Researcher: What surface of the target, phosphoheptose isomerase, does this antibody Fv cover?

Target sequence: MKQKIANTIRESIAVKEAICQDEQLLNTIQQVAETITHSLQTDNKILFCGNGGSAADAQHLAAEFSGRFYKDRTPLYAEALHCNTSYMTAVGNDYGYDQVYARILQGIGKPGDVLVAISTSGNSVNILEAIKTAKEKGMIVVSMTGSTGGKMKEGSDFLINIPSTDTPRIQEAHITVGHIICEIVENNLFG

Starting design: VH: QVQLVQSGAEVKKPGASVKVSCKASGYTFTDYLINWVRQAPGQGLEWMGDIVPRSGRTQYDKKFQGRVTMTRDTSISTAYMELSRLRSDDTAVYYCARIPFNVLSPTGIVVWGQGTTVTVSS VL: DIQMTQSPSFLSASVGDRVTITCRASQGNPFFLAWYQQKPEKAPKRLIYAGSRLDSGVPSRFSGSGSGTEFTLTISSLQPEDFATYYCQQNYLGQGTFGQGTKLEIK

Predicted starting complex, target first:
Amino acid sequence: MKQKIANTIRESIAVKEAICQDEQLLNTIQQVAETITHSLQTDNKILFCGNGGSAADAQHLAAEFSGRFYKDRTPLYAEALHCNTSYMTAVGNDYGYDQVYARILQGIGKPGDVLVAISTSGNSVNILEAIKTAKEKGMIVVSMTGSTGGKMKEGSDFLINIPSTDTPRIQEAHITVGHIICEIVENNLFG
Amino acid sequence: QVQLVQSGAEVKKPGASVKVSCKASGYTFTDYLINWVRQAPGQGLEWMGDIVPRSGRTQYDKKFQGRVTMTRDTSISTAYMELSRLRSDDTAVYYCARIPFNVLSPTGIVVWGQGTTVTVSS
Amino acid sequence: DIQMTQSPSFLSASVGDRVTITCRASQGNPFFLAWYQQKPEKAPKRLIYAGSRLDSGVPSRFSGSGSGTEFTLTISSLQPEDFATYYCQQNYLGQGTFGQGTKLEIK
């Protein structure tokens, strides 16, 4: 049992080691951080969406911007799209769950806003609909997914595709990368 | 047709102020940034700052902070740049330019005004 | 403060030549780099945005590349209409700094 636990931890480490060796992915992460910095400087906002554990990641990362990360600094305009549960149940009931993220973006998305769309498979329908709507609103689309990229590749301005097909390992890397982006953005704006 | 039409040429004495207008048409004024750029005779392009038309938020180059004020009136789709305490080296052509918020979008083609010549002479 | 340095300041070339203009930034991100062409008595025209993306209506002989803090504009085969002054610009960290310009003249 202890060996099985250690091996699972080593699988998570191996994914992160693979990210370190992927120069293109490291450049993409840097470009995402710089793009978010620019959008915040031009009065734009950062919106996050995901399902299940990726909804938790969305809310977590939004709070790192809107609250704080390392620095005691002014809040940044960031939100996760699932946090109004009255909205989620009403739109899910009236228009279908596939539309819950797309519909809010129709109302609040502005040119130059950033959507961070999170789907480990890259094929979640409500995430794909959000990406489509974000593009129509002139938003910048950052997609966080697994190694294949799935259908998210189409419509993404930036693709952060973790080198794994195993959802838990992907989510561990998503939050690691998300925190790195938060740190870079905070240092750029307040450093 | 997307257009930025600037106010006419100005001749000013040192110590005065100038206010250049930039009227936008053919697009939703609040969906794009407005940049101000100047060019002295025989010199390169010099970025002065930008404005977010929806909110009025501005960013100025350090060289102009304290002397430049950028504003807009969204009801008439017009941006303004005012430069105070003019000096002879402020003689230049002043441009407004429309720039997309989404720097990665090809639909965000940059559009320039025709330029406004400001001459500062005693 | 972000500083942008272009080289060369002047360049003489013939129709058909391949030309490269370099821009160095004290701090930079290729995604925020643009290249502009300006002819005498005219407003500048954007050629390249986001470091390497060709603006609408710009001929394919123009290309942009770069990494880190060094960026290049390449014209693969000069045409008579390409003799102009070229500027790099980076809108990064609240600064929209231009390079000092490169004047491209007929040899």
């Amino acid at each position: 049992m202890k060996q099985k636990i250690a091996n699972t931890i080593r699988e998570s480490i191996a994914v992160k080691e693979a990210i370190c060796q992927d120069e293109q992915l490291l450049n993409t992460i840097q470009q995402v951080a710089e793009t978010i910095t620019h959008s915040l400087q031009t009065d734009n906002k950062i919106l996050f969406c995901g399902n299940g554990g990726s909804a938790a990641d969305a809310q977590h990362l939004a709070a790192e911007f809107s609250g704080r990360f390392y620095k005691d600094r002014t809040p940044l305009y960031a939100e996760a799209l699932h946090c109004n549960t009255s909205y989620m149940t009403a739109v899910g009931n009236d228009y279908g769950y596939d539309q819950v993220y797309a519909r809010i973006l129709q109302g609040i998305g502005k040119p130059g806003d950033v959507l961070v769309a999170i789907s480990t498979s890259g094929n979640s329908v409500n995430i794909l609909e959000a990406i489509k709507t974000a593009k129509e609103k002139g938003m910048i689309v950052v997609s966080m997914t697994g190694s294949t990229g799935g259908k998210m590749k189409e419509g993404s301005d930036f693709l952060i595709n973790i080198p794994s097909t195993d959802t838990p390992r992907i989510q561990e890397a998503h939050i690691t990368v998300g925190h790195i982006i938060c740190e870079i953005v905070e240092n750029n704006l307040f450093g | 047709q997307v257009q930025l039409v600037q106010s006419g040429a100005e001749v000013k004495k040192p110590g005065a102020s100038v206010k250049v207008s930039c009227k936008a048409s053919g697009y939703t004024f609040t969906d794009y940034l407005i940049n101000w750029v100047r060019q002295a005779p025989g010199q390169g392009l010099e970025w002065m700052g930008d404005i977010v038309p929806r909110s009025g938020r501005t960013q100025y180059d350090k060289k102009f902070q304290g002397r430049v004020t950028m504003t807009r009136d969204t009801s008439i789709s017009t941006a303004y740049m005012e430069l105070s305490r003019l000096r002879s080296d402020d003689t230049a052509v002043y441009y407004c330019a429309r720039i997309p918020f989404n720097v990665l979008s090809p639909t965000g083609i940059v559009v320039w005004g025709q330029g406004t010549t400001v001459t500062v002479s005693s | 403060d972000i500083q942008m340095t272009q080289s060369p300041s002047f360049l003489s070339a013939s129709v058909g030549d391949r030309v490269t203009i370099t821009c160095r930034a004290s701090q930079g991100n290729p995604f925020f780099l643009a290249w502009y062409q300006q002819k005498p008595e005219k407003a500048p025209k954007r050629l390249i945005y986001a470091g390497s993306r060709l603006d609408s209506g710009v001929p394919s002989r123009f290309s942009g590349s770069g990494s880190g803090t060094e960026f290049t504009l390449t014209i693969s085969s000069l045409q008579p209409e390409d003799f102009a002054t070229y500027y790099c610009q980076q809108n990064y960290l609240g600064q929209g700094t231009f390079g000092q310009g490169t004047k491209l003249e007929i040899k």

Modeller: It covers one face of a helix, with neighbouring loops and strands and the edge of another helix. All structures and binding effects here are computed predictions, not measurements. Numbering is sequential along each chain, and antibody residues are marked heavy or light.

Researcher: Is heavy N102S + light F31Y favourable for binding?

Modeller: No, it is predicted to be strongly unfavourable. Heavy Asn102 hydrogen-bonds to the target's Gly138 backbone and rests against Ile140, while light Phe31 meets target Gln31 and Phe158. Serine may be too short for that bond, but the variant has no reliable placement to confirm this.

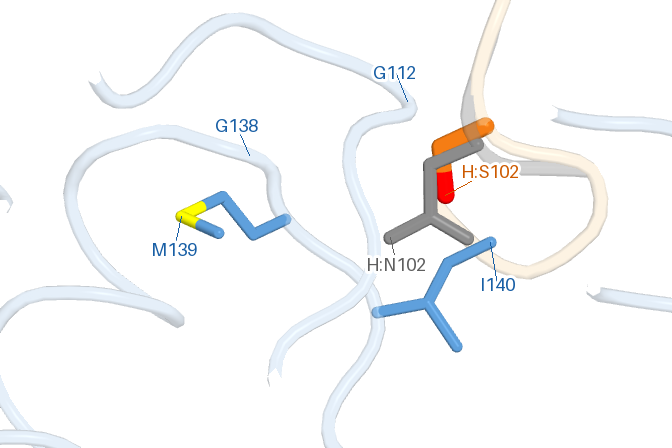
Heavy N102S near target Gly138 and Ile140, with the old side chain gray, the new one orange and target residues blue. The close-ups each come from a single predicted structure, whose polar contacts are dashed; the text counts only contacts that most of the models share.

Researcher: Would heavy S55R + light F31V make the binder better?

Modeller: Probably yes, by prediction, and it becomes the working design. Heavy Arg55 turns serine's hydrogen bond with target Asp43 into a salt bridge, while light Val31 still reaches target Gln31 and Phe158. Charge pairing plausibly helps, though either mutation could be responsible.

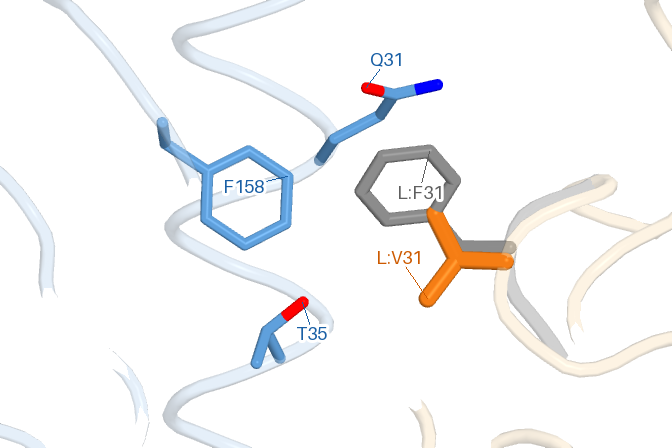
Light F31V beside target Gln31, Thr35 and Phe158.

Researcher: Is heavy R54G + heavy R57A likely to hurt the interaction?

Modeller: Yes, the predicted harm is large, leaving no dependable binding arrangement. Removing heavy Arg54 might ease repulsion from target Lys110. However, alanine cannot reproduce heavy Arg57's salt bridge to target Asp43 or its hydrogen bond to the Leu40 backbone.

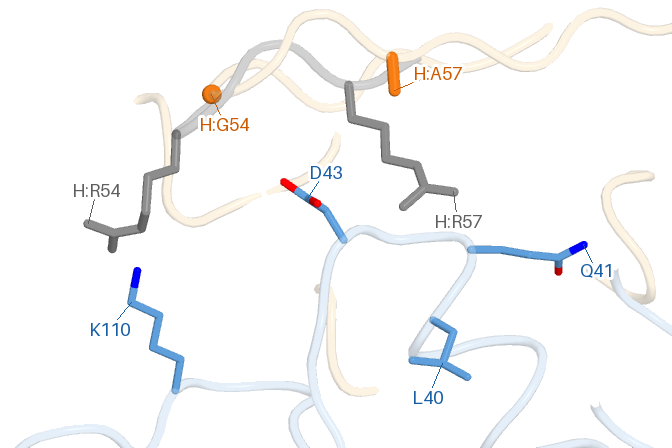
Heavy R54G + heavy R57A with target Leu40, Asp43 and Lys110.

Researcher: Is heavy V103Q + light V31I a favourable change?

Modeller: No, it is modelled as far worse, with its position uncertain. Heavy Val103 lies against target His38, and light Val31 against target Gln31 and Phe158. Both replacements are larger, but those contacts alone don't explain the decline.

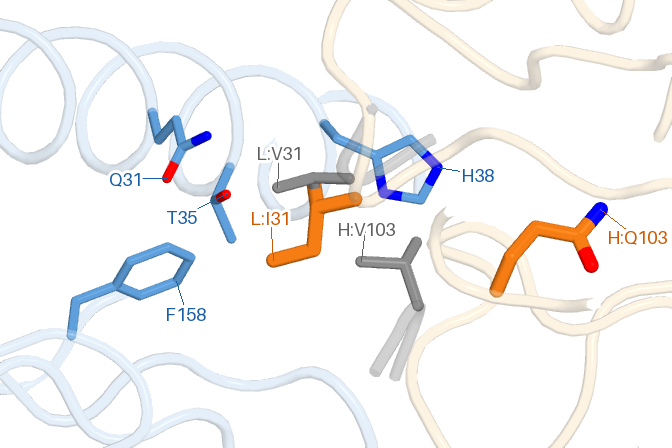
Heavy V103Q + light V31I laid onto the earlier design's pose, near target Gln31, His38 and Phe158.

Researcher: Would heavy F101L + light N91H improve the binder?

Modeller: Probably not; predicted binding looks unchanged, so the working design stays. Heavy Leu101 contacts target Thr42 where phenylalanine meets Pro111, and light residue 91 only grazes target His38 either way. Heavy Asp31 picks up target Pro111 while heavy Leu33 loses target Thr42, suggesting an even trade.

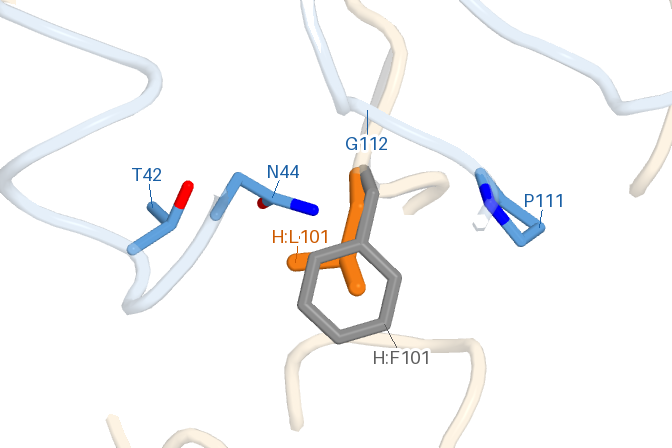
Heavy F101L beside target Thr42 and Pro111.

Researcher: Is heavy R57K + heavy V103P likely to weaken binding?

Modeller: No, it is predicted to help, and both mutations carry forward. Heavy Lys57 keeps the hydrogen bond to target Leu40 and contact with Asp43, though without the salt bridge. Heavy Pro103 sits more loosely by target His38 than valine does, and light Leu93 gains target Thr37. Proline may stiffen the loop, but the contacts offer no clear explanation.

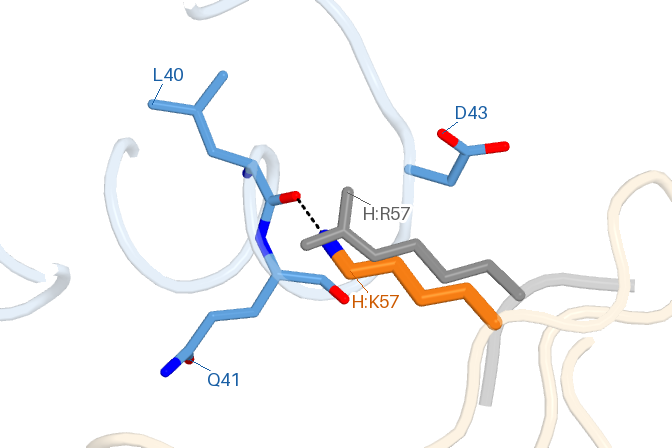
Heavy R57K with target Leu40, Gln41 and Asp43.

Researcher: Does light N29R + light F32H favour binding?

Modeller: No, the prediction is much worse, with no trustworthy complex. Light Asn29 hydrogen-bonds to target Glu34, and light Phe32 covers target Glu34 and His38. Arginine might suit the charge yet be too long, while histidine offers a smaller, more polar ring.

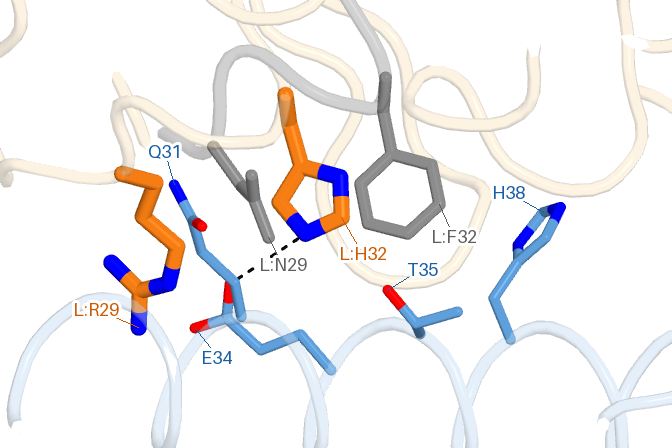
Light N29R + light F32H near target Glu34 and His38.

Researcher: Would light F32I + light Y92L make a better binder?

Modeller: Probably not; it is computed to be far worse and cannot be placed reliably. Both rings lie against target Glu34, and light Tyr92 also hydrogen-bonds to it. Branched side chains may cover this helix less well than flat rings.

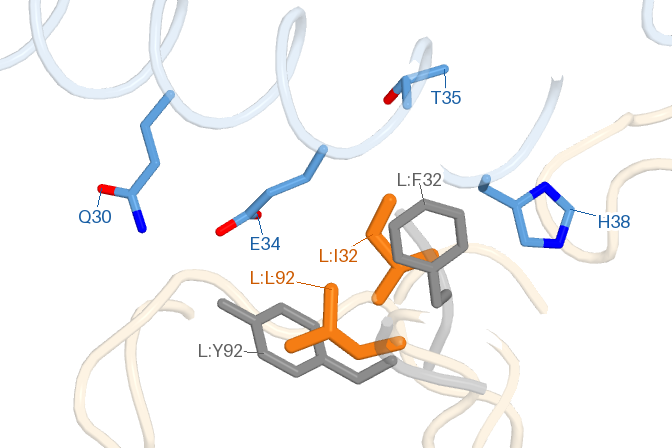
Light F32I + light Y92L laid onto the earlier design's pose, near target Glu34 and His38.

Researcher: Is heavy F101L + light Y92F likely to hurt?

Modeller: No, it is expected to help, and it becomes the working design. Light Phe92 stays against target Glu34 without the hydrogen bond, which therefore seems dispensable. Heavy Leu101 only skims target Thr42 and Pro111, where phenylalanine sits closely. Heavy Asp31 gains target Pro111, and light Phe32 loses target Glu34. These shifts don't readily explain the gain.

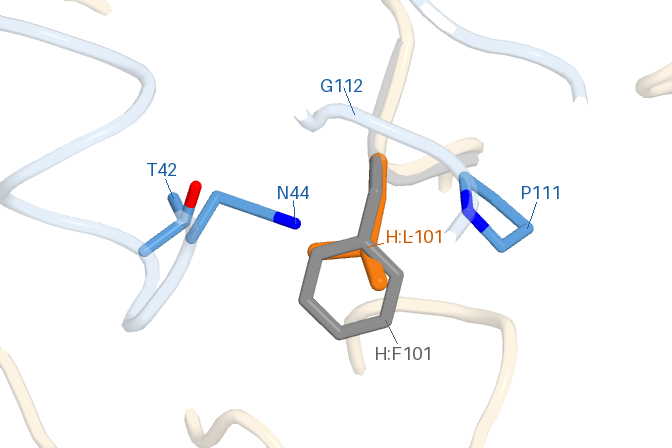
Heavy F101L among target Thr42, Asn44 and Pro111.

Researcher: Is heavy R55L + heavy L101H favourable?

Modeller: No, it is predicted to be unfavourable. Heavy His101 gains hydrogen bonds to target Asn44 and the Thr42 backbone, but heavy Leu55 cannot form the salt bridge to target Asp43. Although heavy Arg54 takes that over, it also approaches positively charged target Lys110, and heavy Lys57 loses its bond to target Leu40. The costs may outweigh the gains.

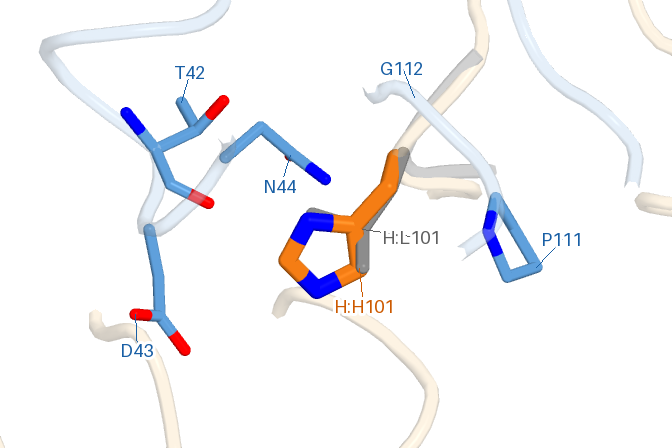
Heavy L101H beside target Thr42 and Asn44.

Researcher: Would heavy R55Y + heavy N102S be an improvement?

Modeller: Probably not; modelled binding is far worse, with no settled arrangement. Tyrosine lacks the charge that pairs with target Asp43, and serine may fall short of target Gly138. Both variants containing heavy N102S fare badly, though neither isolates it.

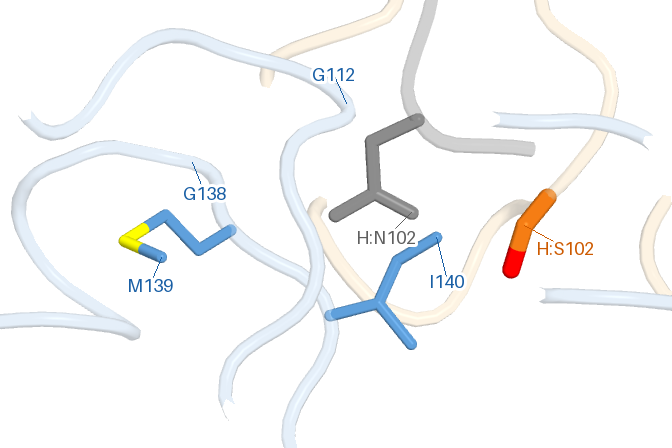
Heavy N102S laid onto the earlier design's pose, near target Gly138 and Ile140.

Researcher: Is heavy K57G + light F32V likely to damage the interaction?

Modeller: Yes, severely in the prediction, which leaves the placement unresolved. Glycine removes heavy Lys57's means of bonding to the target's Leu40 and Gln41 backbone. Valine probably covers less of target Thr35 and His38 than light Phe32 does.

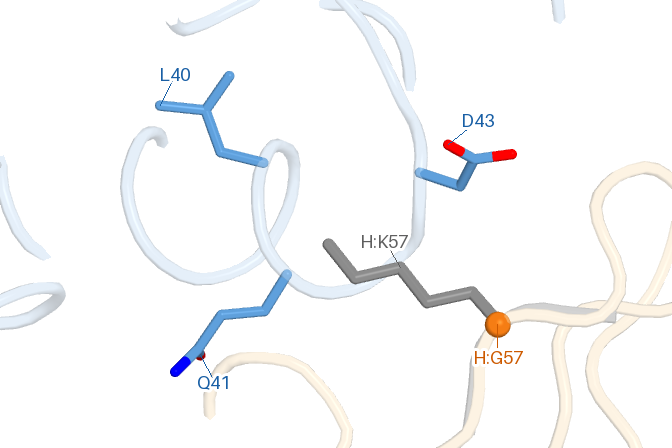
Heavy K57G laid onto the earlier design's pose, near target Leu40, Gln41 and Asp43.

Researcher: Is heavy D31I + heavy L101Q good for binding?

Modeller: No, it is computed to be very unfavourable, with no convincing fit. Heavy Asp31 rests on target Pro111, which heavy Leu101 only brushes. Exchanging polar and nonpolar character may disturb this corner, but such modest contacts leave the cause unclear.

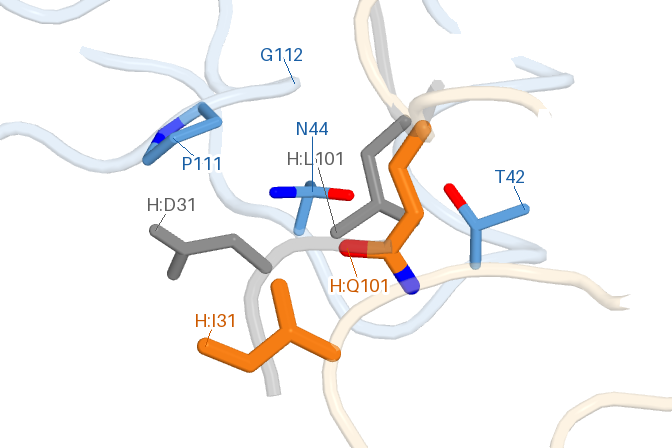
Heavy D31I + heavy L101Q near target Thr42 and Pro111.

Researcher: Would heavy L104T + light F32M make the binder better?

Modeller: Probably not; the prediction is far worse and the geometry uncertain. Heavy Leu104 lies against target Asp157 and Phe158, where threonine offers less nonpolar surface. Flexible methionine may also substitute poorly for the ring against target Thr35 and His38.

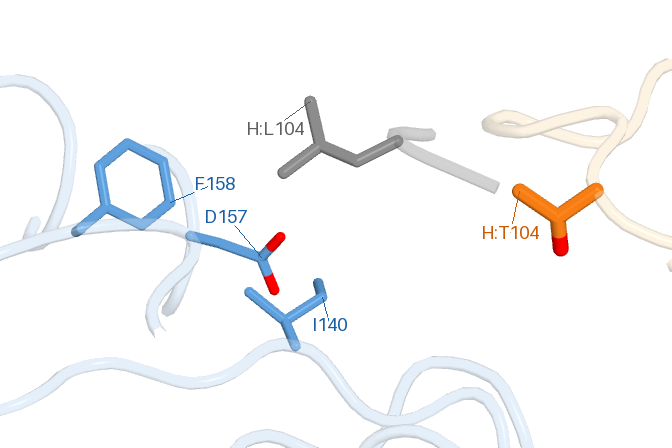
Heavy L104T laid onto the earlier design's pose, near target Asp157 and Phe158.

Researcher: Is heavy V52M + light F92H likely to hurt binding?

Modeller: Yes, it is predicted to hurt. Heavy Met52 keeps valine's contacts with target Thr42 and Asp43, and light His92 adds a hydrogen bond to target Glu34. However, heavy Lys57 loses its bond to target Gln41, perhaps because the longer methionine shifts their shared loop.

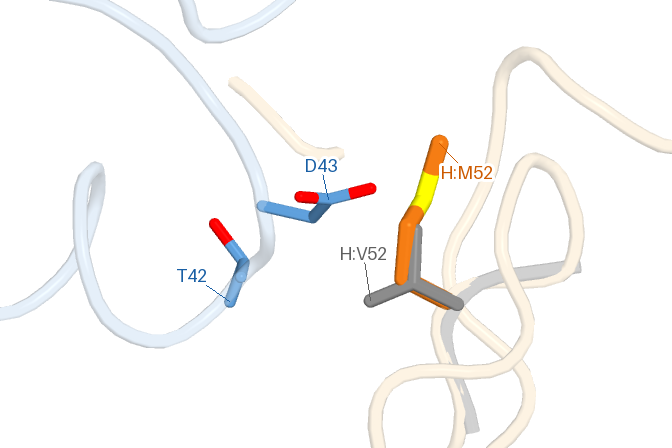
Heavy V52M beside target Thr42 and Asp43.

Researcher: Which variant ranks best overall?

Modeller: The one carrying heavy S55R + R57K + F101L + V103P and light F31V + Y92F. Its predicted binding is far better than the start's, and its interface is modelled with confidence.

Final design: VH: QVQLVQSGAEVKKPGASVKVSCKASGYTFTDYLINWVRQAPGQGLEWMGDIVPRRGKTQYDKKFQGRVTMTRDTSISTAYMELSRLRSDDTAVYYCARIPLNPLSPTGIVVWGQGTTVTVSS VL: DIQMTQSPSFLSASVGDRVTITCRASQGNPVFLAWYQQKPEKAPKRLIYAGSRLDSGVPSRFSGSGSGTEFTLTISSLQPEDFATYYCQQNFLGQGTFGQGTKLEIK

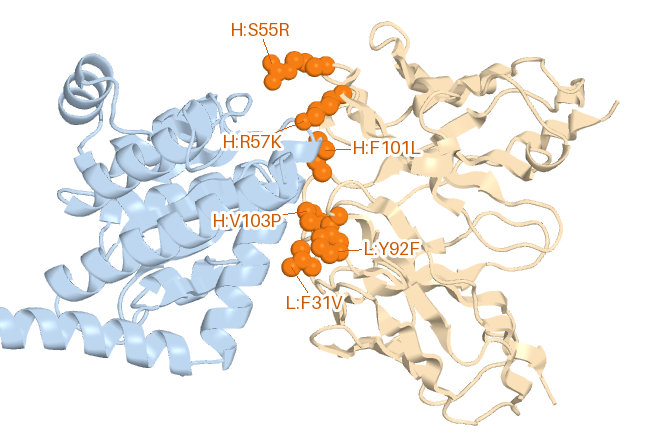
The whole final complex, with the target pale blue, the binder pale orange and side chains that differ from the start as orange spheres.

Researcher: What does this target want from a binder?

Modeller: The predictions favour positive side chains around target Asp43: heavy Arg55 for the salt bridge, and heavy Lys57 for the nearby backbone. They also favour heavy Asn102's amide at target Gly138, nonpolar heavy Leu104 and light Val31 against target Phe158, and phenylalanines at light 32 and 92 along the helix. Heavy Val52, Leu101 and Pro103 suit that arrangement.

They argue against stripping the side chain from heavy 57, shortening heavy 102 or 104, replacing light Phe32, or making heavy 101 polar. Extra hydrogen bonds do not ensure better predicted binding. Because the mutations come in pairs, each preference at a single position remains an inference.